# Substitutions in a minibinder designed against cytidine deaminase

Target, cytidine deaminase from Galeomorphii: MMKMCTPTALTALQKAEEIEKLINKSHEAKSFAYCPYSKFPVGAALLTEDGQVFTGCNIENACFTVGVCAERAAIHKAISEGFRKFKAIVISSDKSDNFIAPCGACRQVMREFGTKWEVYLTKPDKSYKTMTVEELLPMSFGPQDLPTKSRRM

Starting design, a 73-residue minibinder: GKYVNKMKELIEKLEKIVKKNEDNRGSSIYFQAMMLLDKVEYYKQIFDGPDSDEEAAKFMYKMFINYYYANIV

A model of the two together, with the target as the first chain:
Amino acid sequence: MMKMCTPTALTALQKAEEIEKLINKSHEAKSFAYCPYSKFPVGAALLTEDGQVFTGCNIENACFTVGVCAERAAIHKAISEGFRKFKAIVISSDKSDNFIAPCGACRQVMREFGTKWEVYLTKPDKSYKTMTVEELLPMSFGPQDLPTKSRRM
Amino acid sequence: GKYVNKMKELIEKLEKIVKKNEDNRGSSIYFQAMMLLDKVEYYKQIFDGPDSDEEAAKFMYKMFINYYYANIV
Repeated sequence: MMKMCTPTALTALQKAEEIEKLINKSHEAKSFAYCPYSKFPVGAALLTEDGQVFTGCNIENACFTVGVCAERAAIHKAISEGFRKFKAIVISSDKSDNFIAPCGACRQVMREFGTKWEVYLTKPDKSYKTMTVEELLPMSFGPQDLPTKSRRM
Repeated sequence: GKYVNKMKELIEKLEKIVKKNEDNRGSSIYFQAMMLLDKVEYYKQIFDGPDSDEEAAKFMYKMFINYYYANIV
């Protein structure tokens, strides 16, 4: 079995080291958060299939709907540089007593780029919970659900 | 409290909009109502919800109400 042909062929040590590096980068990104309204800083570190890492932090706005979550900031950067295939995203905050799931908007943006890649919800102590995009947004609305010429729903 | 009641009323209006438009999920009004409800659910993970805590309700109501009138009604 060729270990370089599937993500599941990575050794547990190599994957754990990779995730720990992403957790550290997400906490670094969190320190740049612009969150004067919620005062809840969030960081994200997105790993592409090509091995590139893109970080983001929440960027709030007084018109809150134009603000950007940390997850979307990271994804937007990757897309803007031509990367469309993702392996994992790590999300960190200062919340220590429970894992924080992405908002629905962020789950939908993740879904646009695949259902099988991994989302790591982390706590400050670096413990984490892993879910796939599909698990976060089951039976999701995706590109295949858009009508081409019909207004059927 | 005053803002908890205002937020409960706003949430109920948004839920009615979502329900009324559930067969047309591509519509602007459905999307905008869902965006506000999504923020409510997200912040419930972090704070006491705006439907039970007056300070959270005041914070969210002040941010949401201008958007609601500008873009939903």

The site combines target loops around Tyr37 to Phe40 and Lys95 to Cys103 with the helical residues Phe64, Thr65, Gly104 and Ala105. The binder meets it with its second helix, which carries Met35 to Ile46, and its third, which carries Phe59 to Tyr67. Binding was never measured, and every structure and outcome here is a computed prediction.

Trial 1. Lys39Asp replaces a lysine in the binder's second helix that rests against target Phe64. Per the model, it probably lowers affinity relative to the starting design, which is retained. The variant has no reliable predicted placement on the target. Lysine can lay its long hydrocarbon stem along an aromatic ring, whereas aspartate probably brings a charge close to that ring with little nonpolar surface to offer.

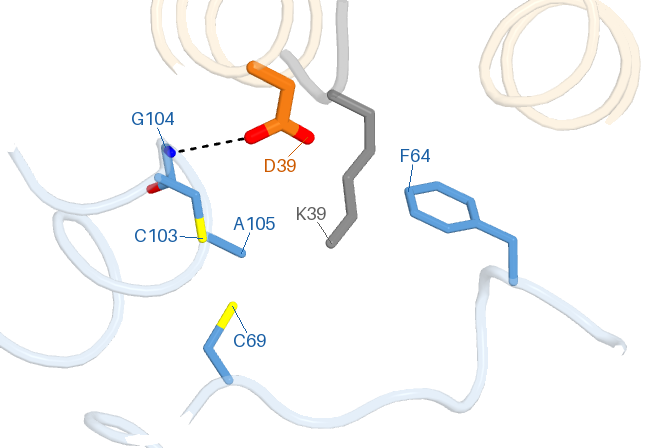
Binder Lys39Asp near target Phe64, Cys103 and Gly104, with the old side chain in gray, the new one in orange and target residues in blue. In every panel, a dashed line is a polar contact in that particular model; only those that persist from model to model count as bonds in the text.

Trial 2. Arg25Ile alters a binder loop residue that has no persistent contact with the target. With this substitution, the predicted hold on the target is essentially unchanged, and the starting design stays. Isoleucine makes no lasting contact either, which probably explains why exchanging a charged side chain for a hydrophobic one matters so little.

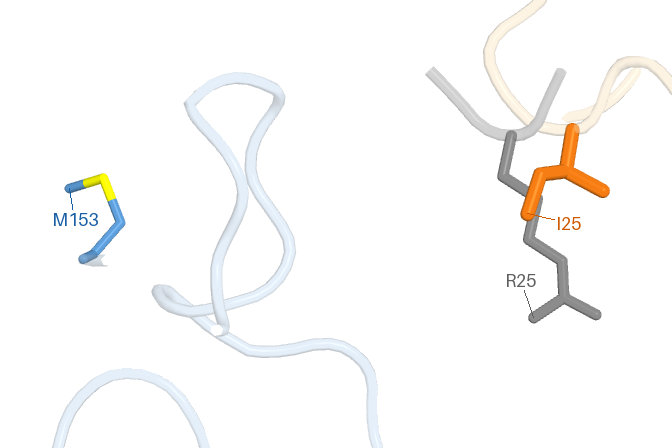
Binder Arg25Ile, shown with target Met153.

Trial 3. Ile46Gln changes a second-helix residue whose side chain lies against target Phe40 and whose backbone hydrogen-bonds to target Lys95. Introducing it is expected to lower binding, so it is not kept. The model no longer settles on a convincing complex. A polar amide is probably ill suited to the nonpolar surface of Phe40, where it would shed water without finding a replacement partner.

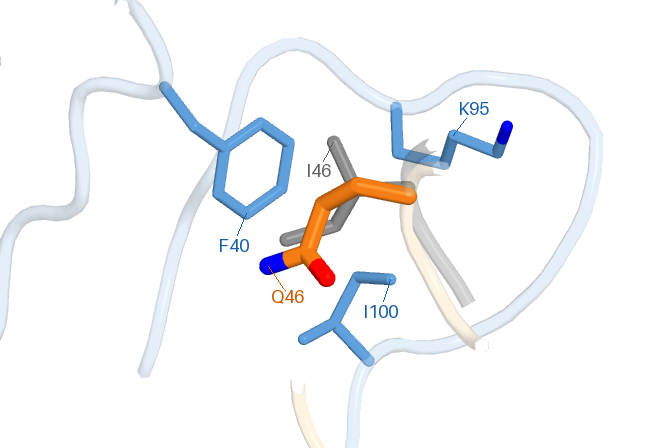
Binder Ile46Gln among target Phe40, Lys95 and Ile100.

Trial 4. Ala56Gly removes a methyl group from the binder's third helix, at a position with no stable target contact. Grafting it onto the starting design greatly improves the predicted grip, and the variant becomes the best design so far. Gly56 only grazes target Tyr37 and Ser38, but the binder shifts on the site. Binder Ile46 now reaches target Ile100, binder Met60 meets target Tyr37, and the backbone of binder Asp48 hydrogen-bonds to target Lys95, while binder Gln45 loses its packing against target Ala101. Glycine usually destabilizes a helix, but here the missing methyl may let the binder seat more closely against the Tyr37 loop.

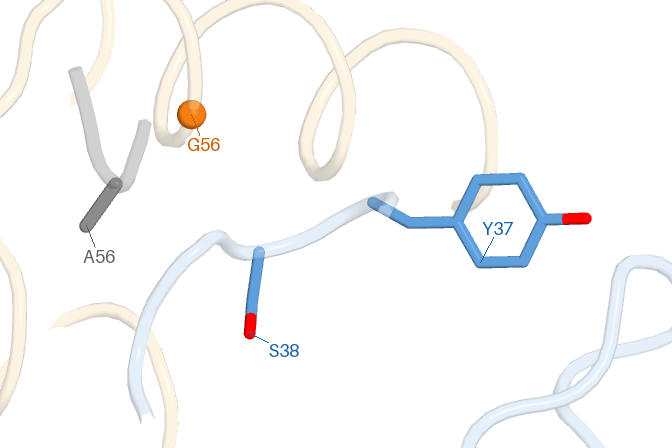
Binder Ala56Gly beside target Tyr37 and Ser38, with the old binder superimposed on the new pose.

Trial 5. Met60Gln replaces a third-helix methionine that lies against target Tyr37 and Ser38. According to the model, affinity probably falls, and the Ala56Gly design stands. Glutamine only brushes those residues, and contacts are also lost between binder Phe47 and target Ser38 and between binder Met63 and target Ala62. The two side chains are similar in length, so methionine's nonpolar character is probably what suits the tyrosine ring.

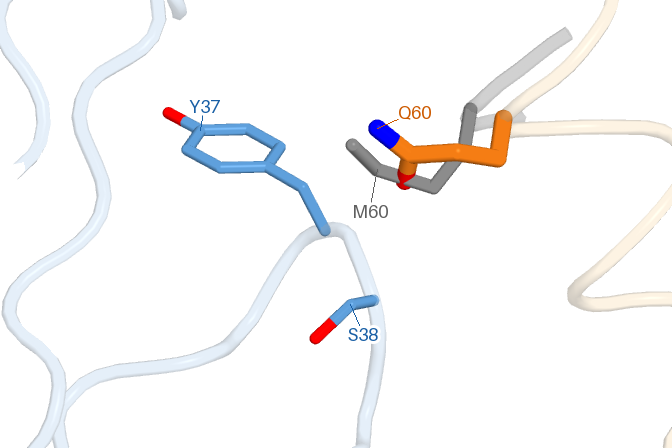
Binder Met60Gln against target Tyr37 and Ser38.

Trial 6. Arg25Glu+Asp53Trp changes two binder loop residues, of which Arg25 has no lasting target contact and Asp53 lightly touches target Lys39. With this pair, the modelled hold loosens, and neither is kept. Neither new side chain engages the target consistently. Binder Gln45 and Phe59 gain contacts, but the backbone hydrogen bonds from binder Ile46 and Asp48 to target Lys95 disappear, as does the packing of binder Met60 on target Tyr37. Removing an acid near target Lys39 may contribute, although the two substitutions cannot be separated.

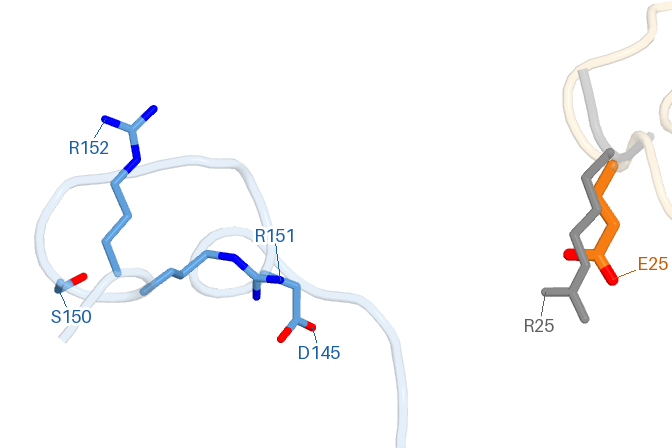
Binder Arg25Glu, shown with target Asp145, Ser150, Arg151 and Arg152.

Trial 7. Ile46Val+Pro50Ala shortens the binder side chain lying on target Phe40 and Ile100 and replaces a loop proline that skims target Asp97. Introducing the pair is predicted to raise binding, and both join Ala56Gly in the best design so far. Val46 preserves the contacts of isoleucine, and the backbone of Ala50 hydrogen-bonds to target Asp97. Binder Asp51 gains a salt bridge to target Lys95 and a hydrogen bond to the backbone of target Ser96. Replacing proline frees a backbone NH and may let the loop adapt to the target, but the gain can be assigned only to the pair.

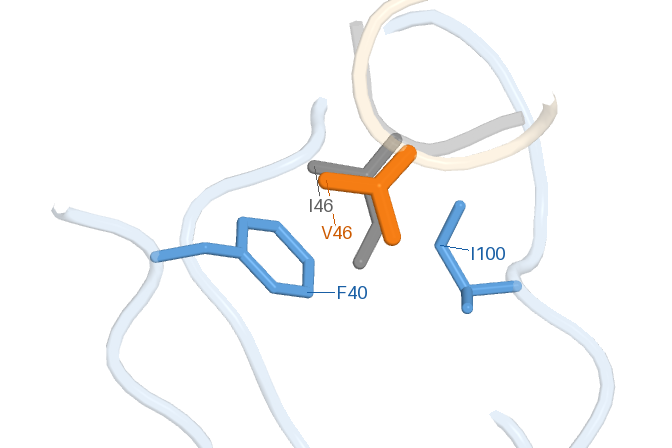
Binder Ile46Val against target Phe40 and Ile100.

Trial 8. Phe64Ala removes the third-helix ring that meets the target's own Phe64. Applied to the best design so far, it loosens the predicted grip and is dropped. Alanine still touches target Phe64, and binder Tyr43 and Met60 gain contact with that ring, but binder Met35 and Tyr67 lose it. Binder Asp53 also leaves target Lys39. A methyl group probably cannot replace the broad contact between two aromatic rings, even when its neighbors rearrange.

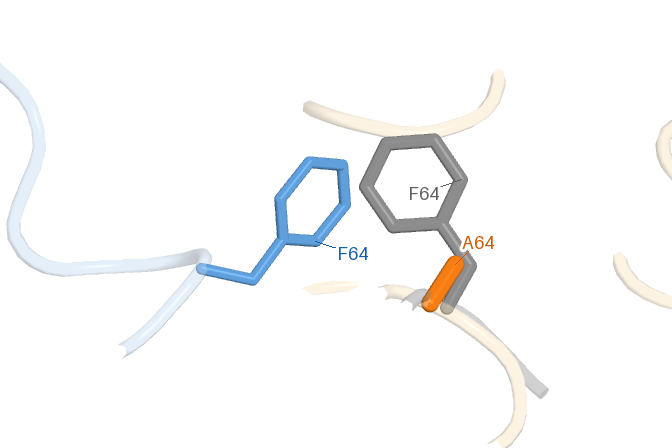
Binder Phe64Ala facing target Phe64.

Trial 9. Phe59Val+Met63Trp alters two third-helix residues that both contact target Tyr37, with Met63 also reaching target Ala62 and Phe64. Per the model, the pair probably lowers affinity sharply, and it is discarded. Trp63 contacts target Tyr37, Glu60 and Phe64 and hydrogen-bonds to the backbone of Asn61 and Ala62, while Val59 is only marginally in touch with Tyr37 and Ser38. Elsewhere, binder Met35, Phe47 and Ala50 lose contacts with target Phe64, Ser38 and Asp97, respectively. The bulky indole may displace the binder, valine may serve Tyr37 poorly, or both; new hydrogen bonds alone do not ensure a better design.

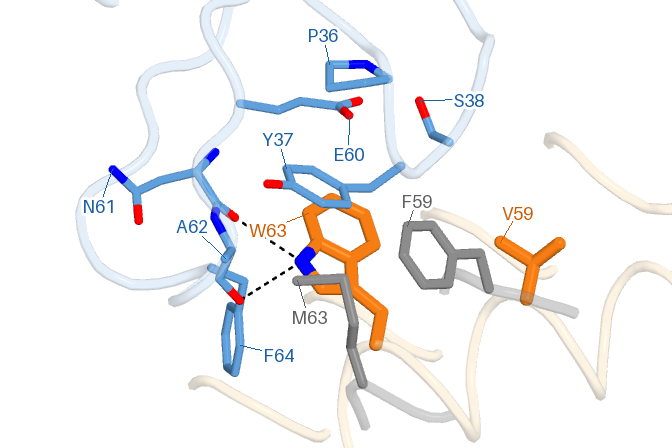
Binder Phe59Val+Met63Trp, shown with target Tyr37, Glu60, Asn61, Ala62 and Phe64.

Trial 10. Leu36Thr+Asp53Gly replaces a second-helix leucine on target Phe64 and a loop aspartate that now lies against target Lys39. With both in place, the computed hold weakens, and neither is carried forward. Thr36 still touches Phe64, but Gly53 has no steady partner. Binder Tyr43 gains a hydrogen bond to target Glu60, while binder Met35, Gln45 and Asp48 lose contacts with target Phe64, Ile100 and Lys95, respectively. A more polar neighbor for Phe64 and the loss of an acid beside Lys39 are both plausible causes.

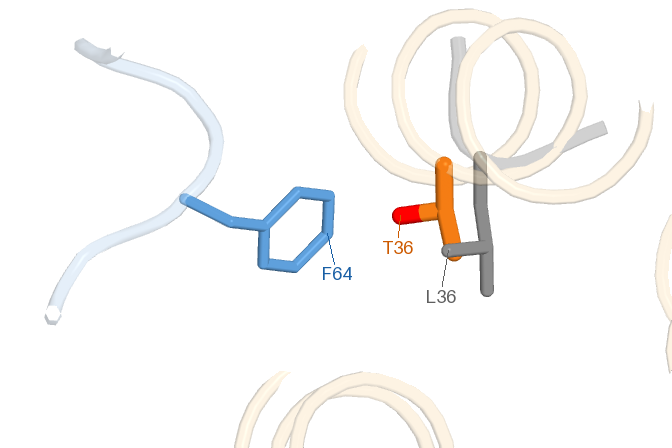
Binder Leu36Thr beside target Phe64.

Trial 11. Phe59Asn replaces the third-helix ring resting on target Tyr37 with a small amide. Introducing it is expected to strengthen binding, and it is added to the best design so far. Asn59 stays against Tyr37 and also hydrogen-bonds to its backbone, although binder Met35 loses contact with target Phe64. The likely advantage is that asparagine satisfies a main-chain polar group that phenylalanine can only cover.

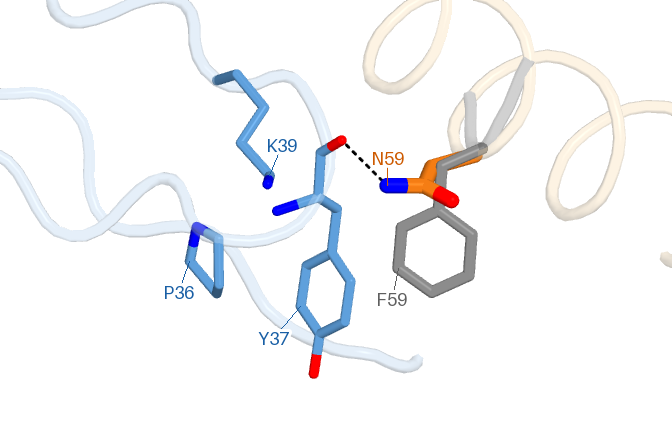
Binder Phe59Asn near target Pro36, Tyr37 and Lys39.

Trial 12. Leu36Val+Phe64Trp shrinks one binder side chain touching target Phe64 and enlarges another. Grafting the pair onto the best design so far weakens its predicted grip, so both are set aside. Trp64 reaches target Phe64 and Thr65, but Val36 has no sustained contact. Binder Lys39 also loses target Phe64, and binder Met63 loses target Ala62. Valine may be too short or tryptophan may crowd its neighbors, and this trial cannot distinguish the two.

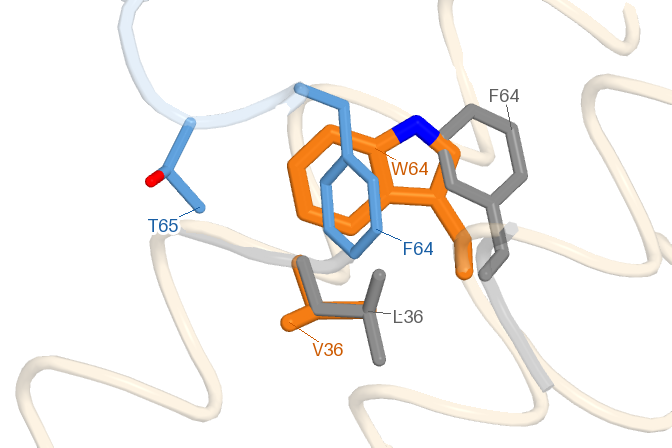
Binder Leu36Val+Phe64Trp around target Phe64 and Thr65.

Trial 13. Phe47Tyr adds a hydroxyl to the second-helix ring that contacts target Ser38. The model suggests that affinity is probably unaltered, and Phe47 is retained. Tyrosine keeps the packing and hydrogen-bonds to the Ser38 backbone, while binder Asp51 loses its bonds to target Lys95 and Ser96 along with its unfavorable proximity to target Asp97. These changes may roughly cancel.

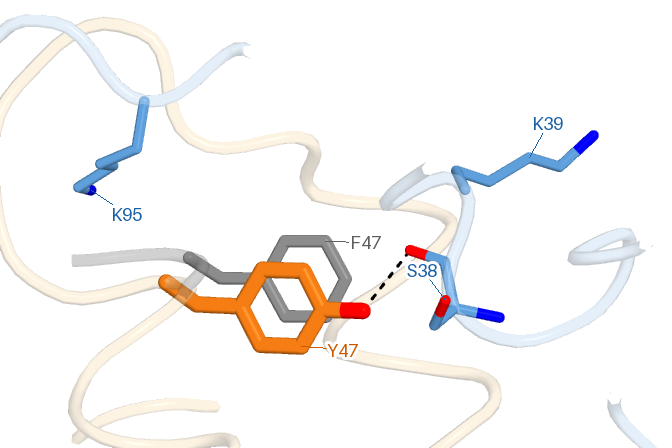
Binder Phe47Tyr near target Ser38, Lys39 and Lys95.

Trial 14. Asp48Glu lengthens an acidic binder loop residue whose backbone hydrogen-bonds to target Lys95. With this substitution, the predicted hold stays about the same, and it is not adopted. Glu48 makes the same bond, probably because a main-chain interaction depends little on side-chain length.

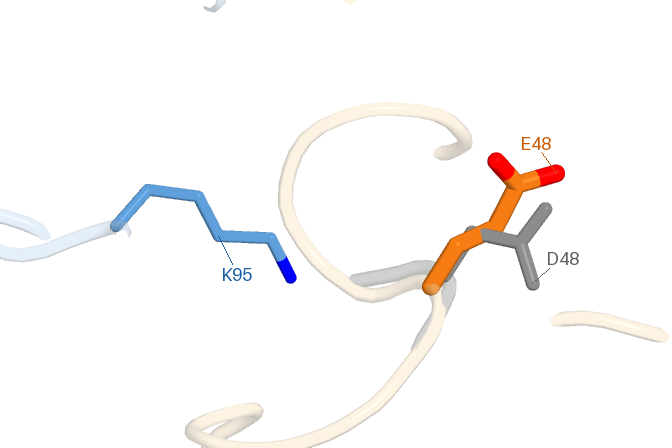
Binder Asp48Glu beside target Lys95.

Trial 15. Val46Ala further trims the binder residue that contacts target Phe40 and Ile100 and bonds to target Lys95 through its backbone. Introducing it is expected to leave binding intact, and Val46 stays. Alanine loses Ile100 but keeps Phe40 and the hydrogen bond, while binder Met35 regains target Phe64. Taken with the glutamine variant, this suggests that position 46 tolerates a small nonpolar side chain better than a long polar one.

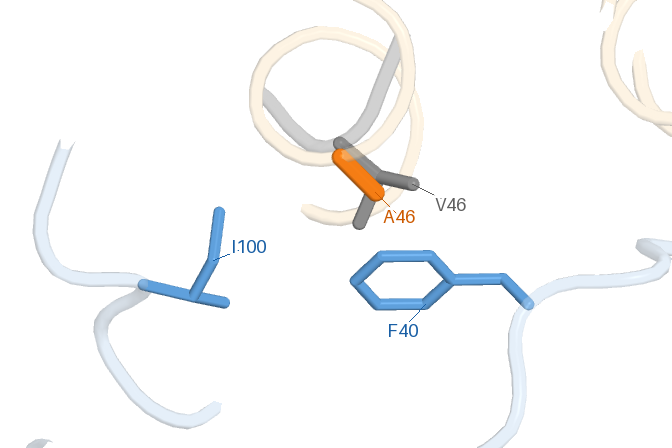
Binder Val46Ala against target Phe40 and Ile100.

Trial 16. Gln45Asn shortens a second-helix residue that lies on target Ile100 and Ala101 and hydrogen-bonds to the Ala101 backbone. Placed in the best design so far, it leaves the modelled grip roughly unchanged and is not taken up. Asparagine makes only glancing contact with target Lys95 and Ile100, and binder Asp51 loses its salt bridge to Lys95. The contacts do not explain why these losses cost so little.

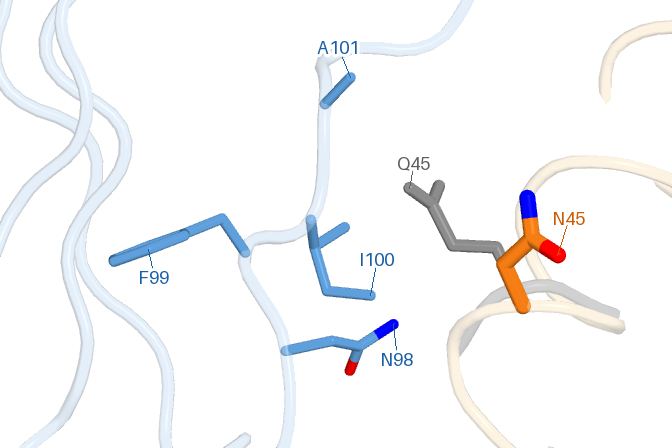
Binder Gln45Asn along target Asn98, Phe99, Ile100 and Ala101.

Trial 17. Tyr42Asn replaces a second-helix ring that spans target Ile100, Pro102 and Cys103. Per the model, affinity probably declines, so Tyr42 remains. Asparagine keeps Cys103 and hydrogen-bonds to the backbone of target Ala101, but it no longer covers Ile100 or Pro102. The new bond probably cannot repay the loss of this broad nonpolar contact, in contrast to position 59, where asparagine retained its packing partner.

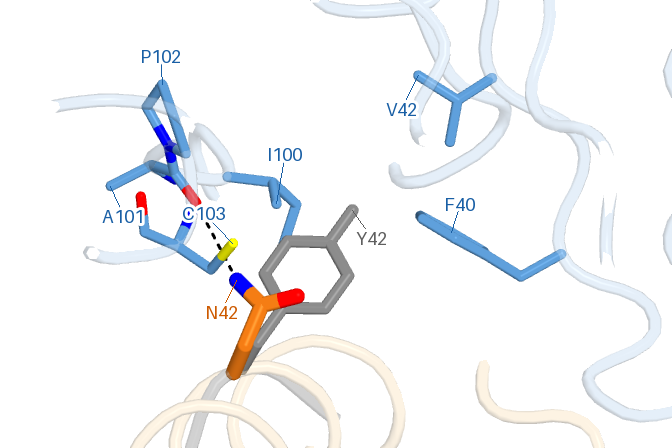
Binder Tyr42Asn among target Ile100, Ala101, Pro102 and Cys103.

Trial 18. Asn59Ile puts a branched hydrocarbon in place of the binder amide that contacts target Tyr37 and bonds to its backbone. With it, the predicted hold loosens greatly, and Asn59 is kept. Isoleucine makes no stable target contact. Binder Tyr42 loses target Pro102, and the Asp48 backbone bond and Asp51 salt bridge to target Lys95 give way. New interactions appear, including a salt bridge from binder Asp48 to Lys95, but apparently do not compensate. Isoleucine cannot form the side-chain hydrogen bond, and since phenylalanine did reach Tyr37, its branched shape may also fit poorly, as valine's may have in trial 9.

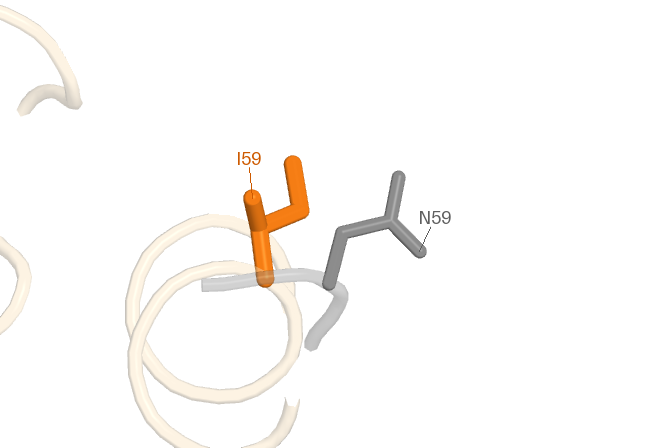
Binder Asn59Ile, with the old binder superimposed on the new pose and no target residue near enough to be drawn.

The best design overall is that of trial 11, carrying Ile46Val+Pro50Ala+Ala56Gly+Phe59Asn. It has a confidently modelled interface and is predicted to bind far better than the starting design.

Final design: GKYVNKMKELIEKLEKIVKKNEDNRGSSIYFQAMMLLDKVEYYKQVFDGADSDEEGAKNMYKMFINYYYANIV

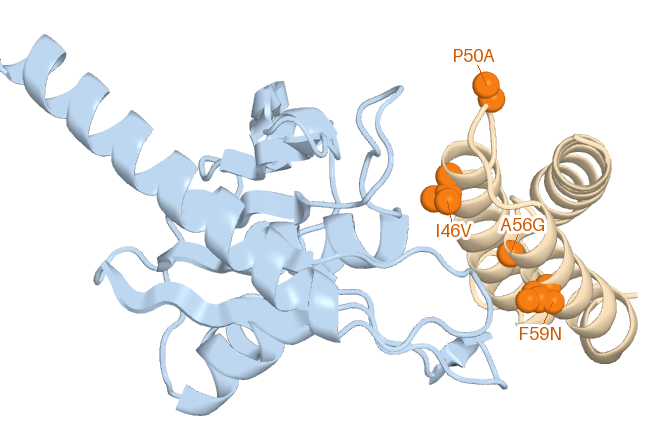
The whole final complex, with the target in pale blue, the binder in pale orange and side chains that differ from the start as orange spheres.

The predictions favor a binder that covers the target's exposed nonpolar patches while fitting closely against its loops. Target Phe64 is surrounded by binder Leu36, Lys39, Met63, Phe64 and Tyr67. The model prefers lysine to aspartate at position 39 and phenylalanine to alanine at 64, and the paired substitutions that shrink Leu36 or enlarge Met63 or Phe64 all fare worse. At target Tyr37 and Ser38, it favors glycine at binder position 56, asparagine at 59 to bond with the backbone, and nonpolar methionine at 60. Isoleucine at 59 and glutamine at 60 are best avoided.

On the other side of the site, the predictions favor the broad ring of binder Tyr42 over target Ile100 and Pro102, and a nonpolar residue at binder position 46, which can be as small as alanine, against target Phe40. Asparagine at 42 and glutamine at 46 are disfavored. Valine at 46 with alanine at 50 suits the target's Lys95 loop, and both variants that remove binder Asp53 from beside target Lys39 fare worse, though neither isolates it. Binder Asp38 bonds to the backbone of target Gly104 and Ala105 in both the starting and final designs but is untested. Binder positions 25, 45, 47 and 48 tolerate the single substitutions tried, with no predicted gain.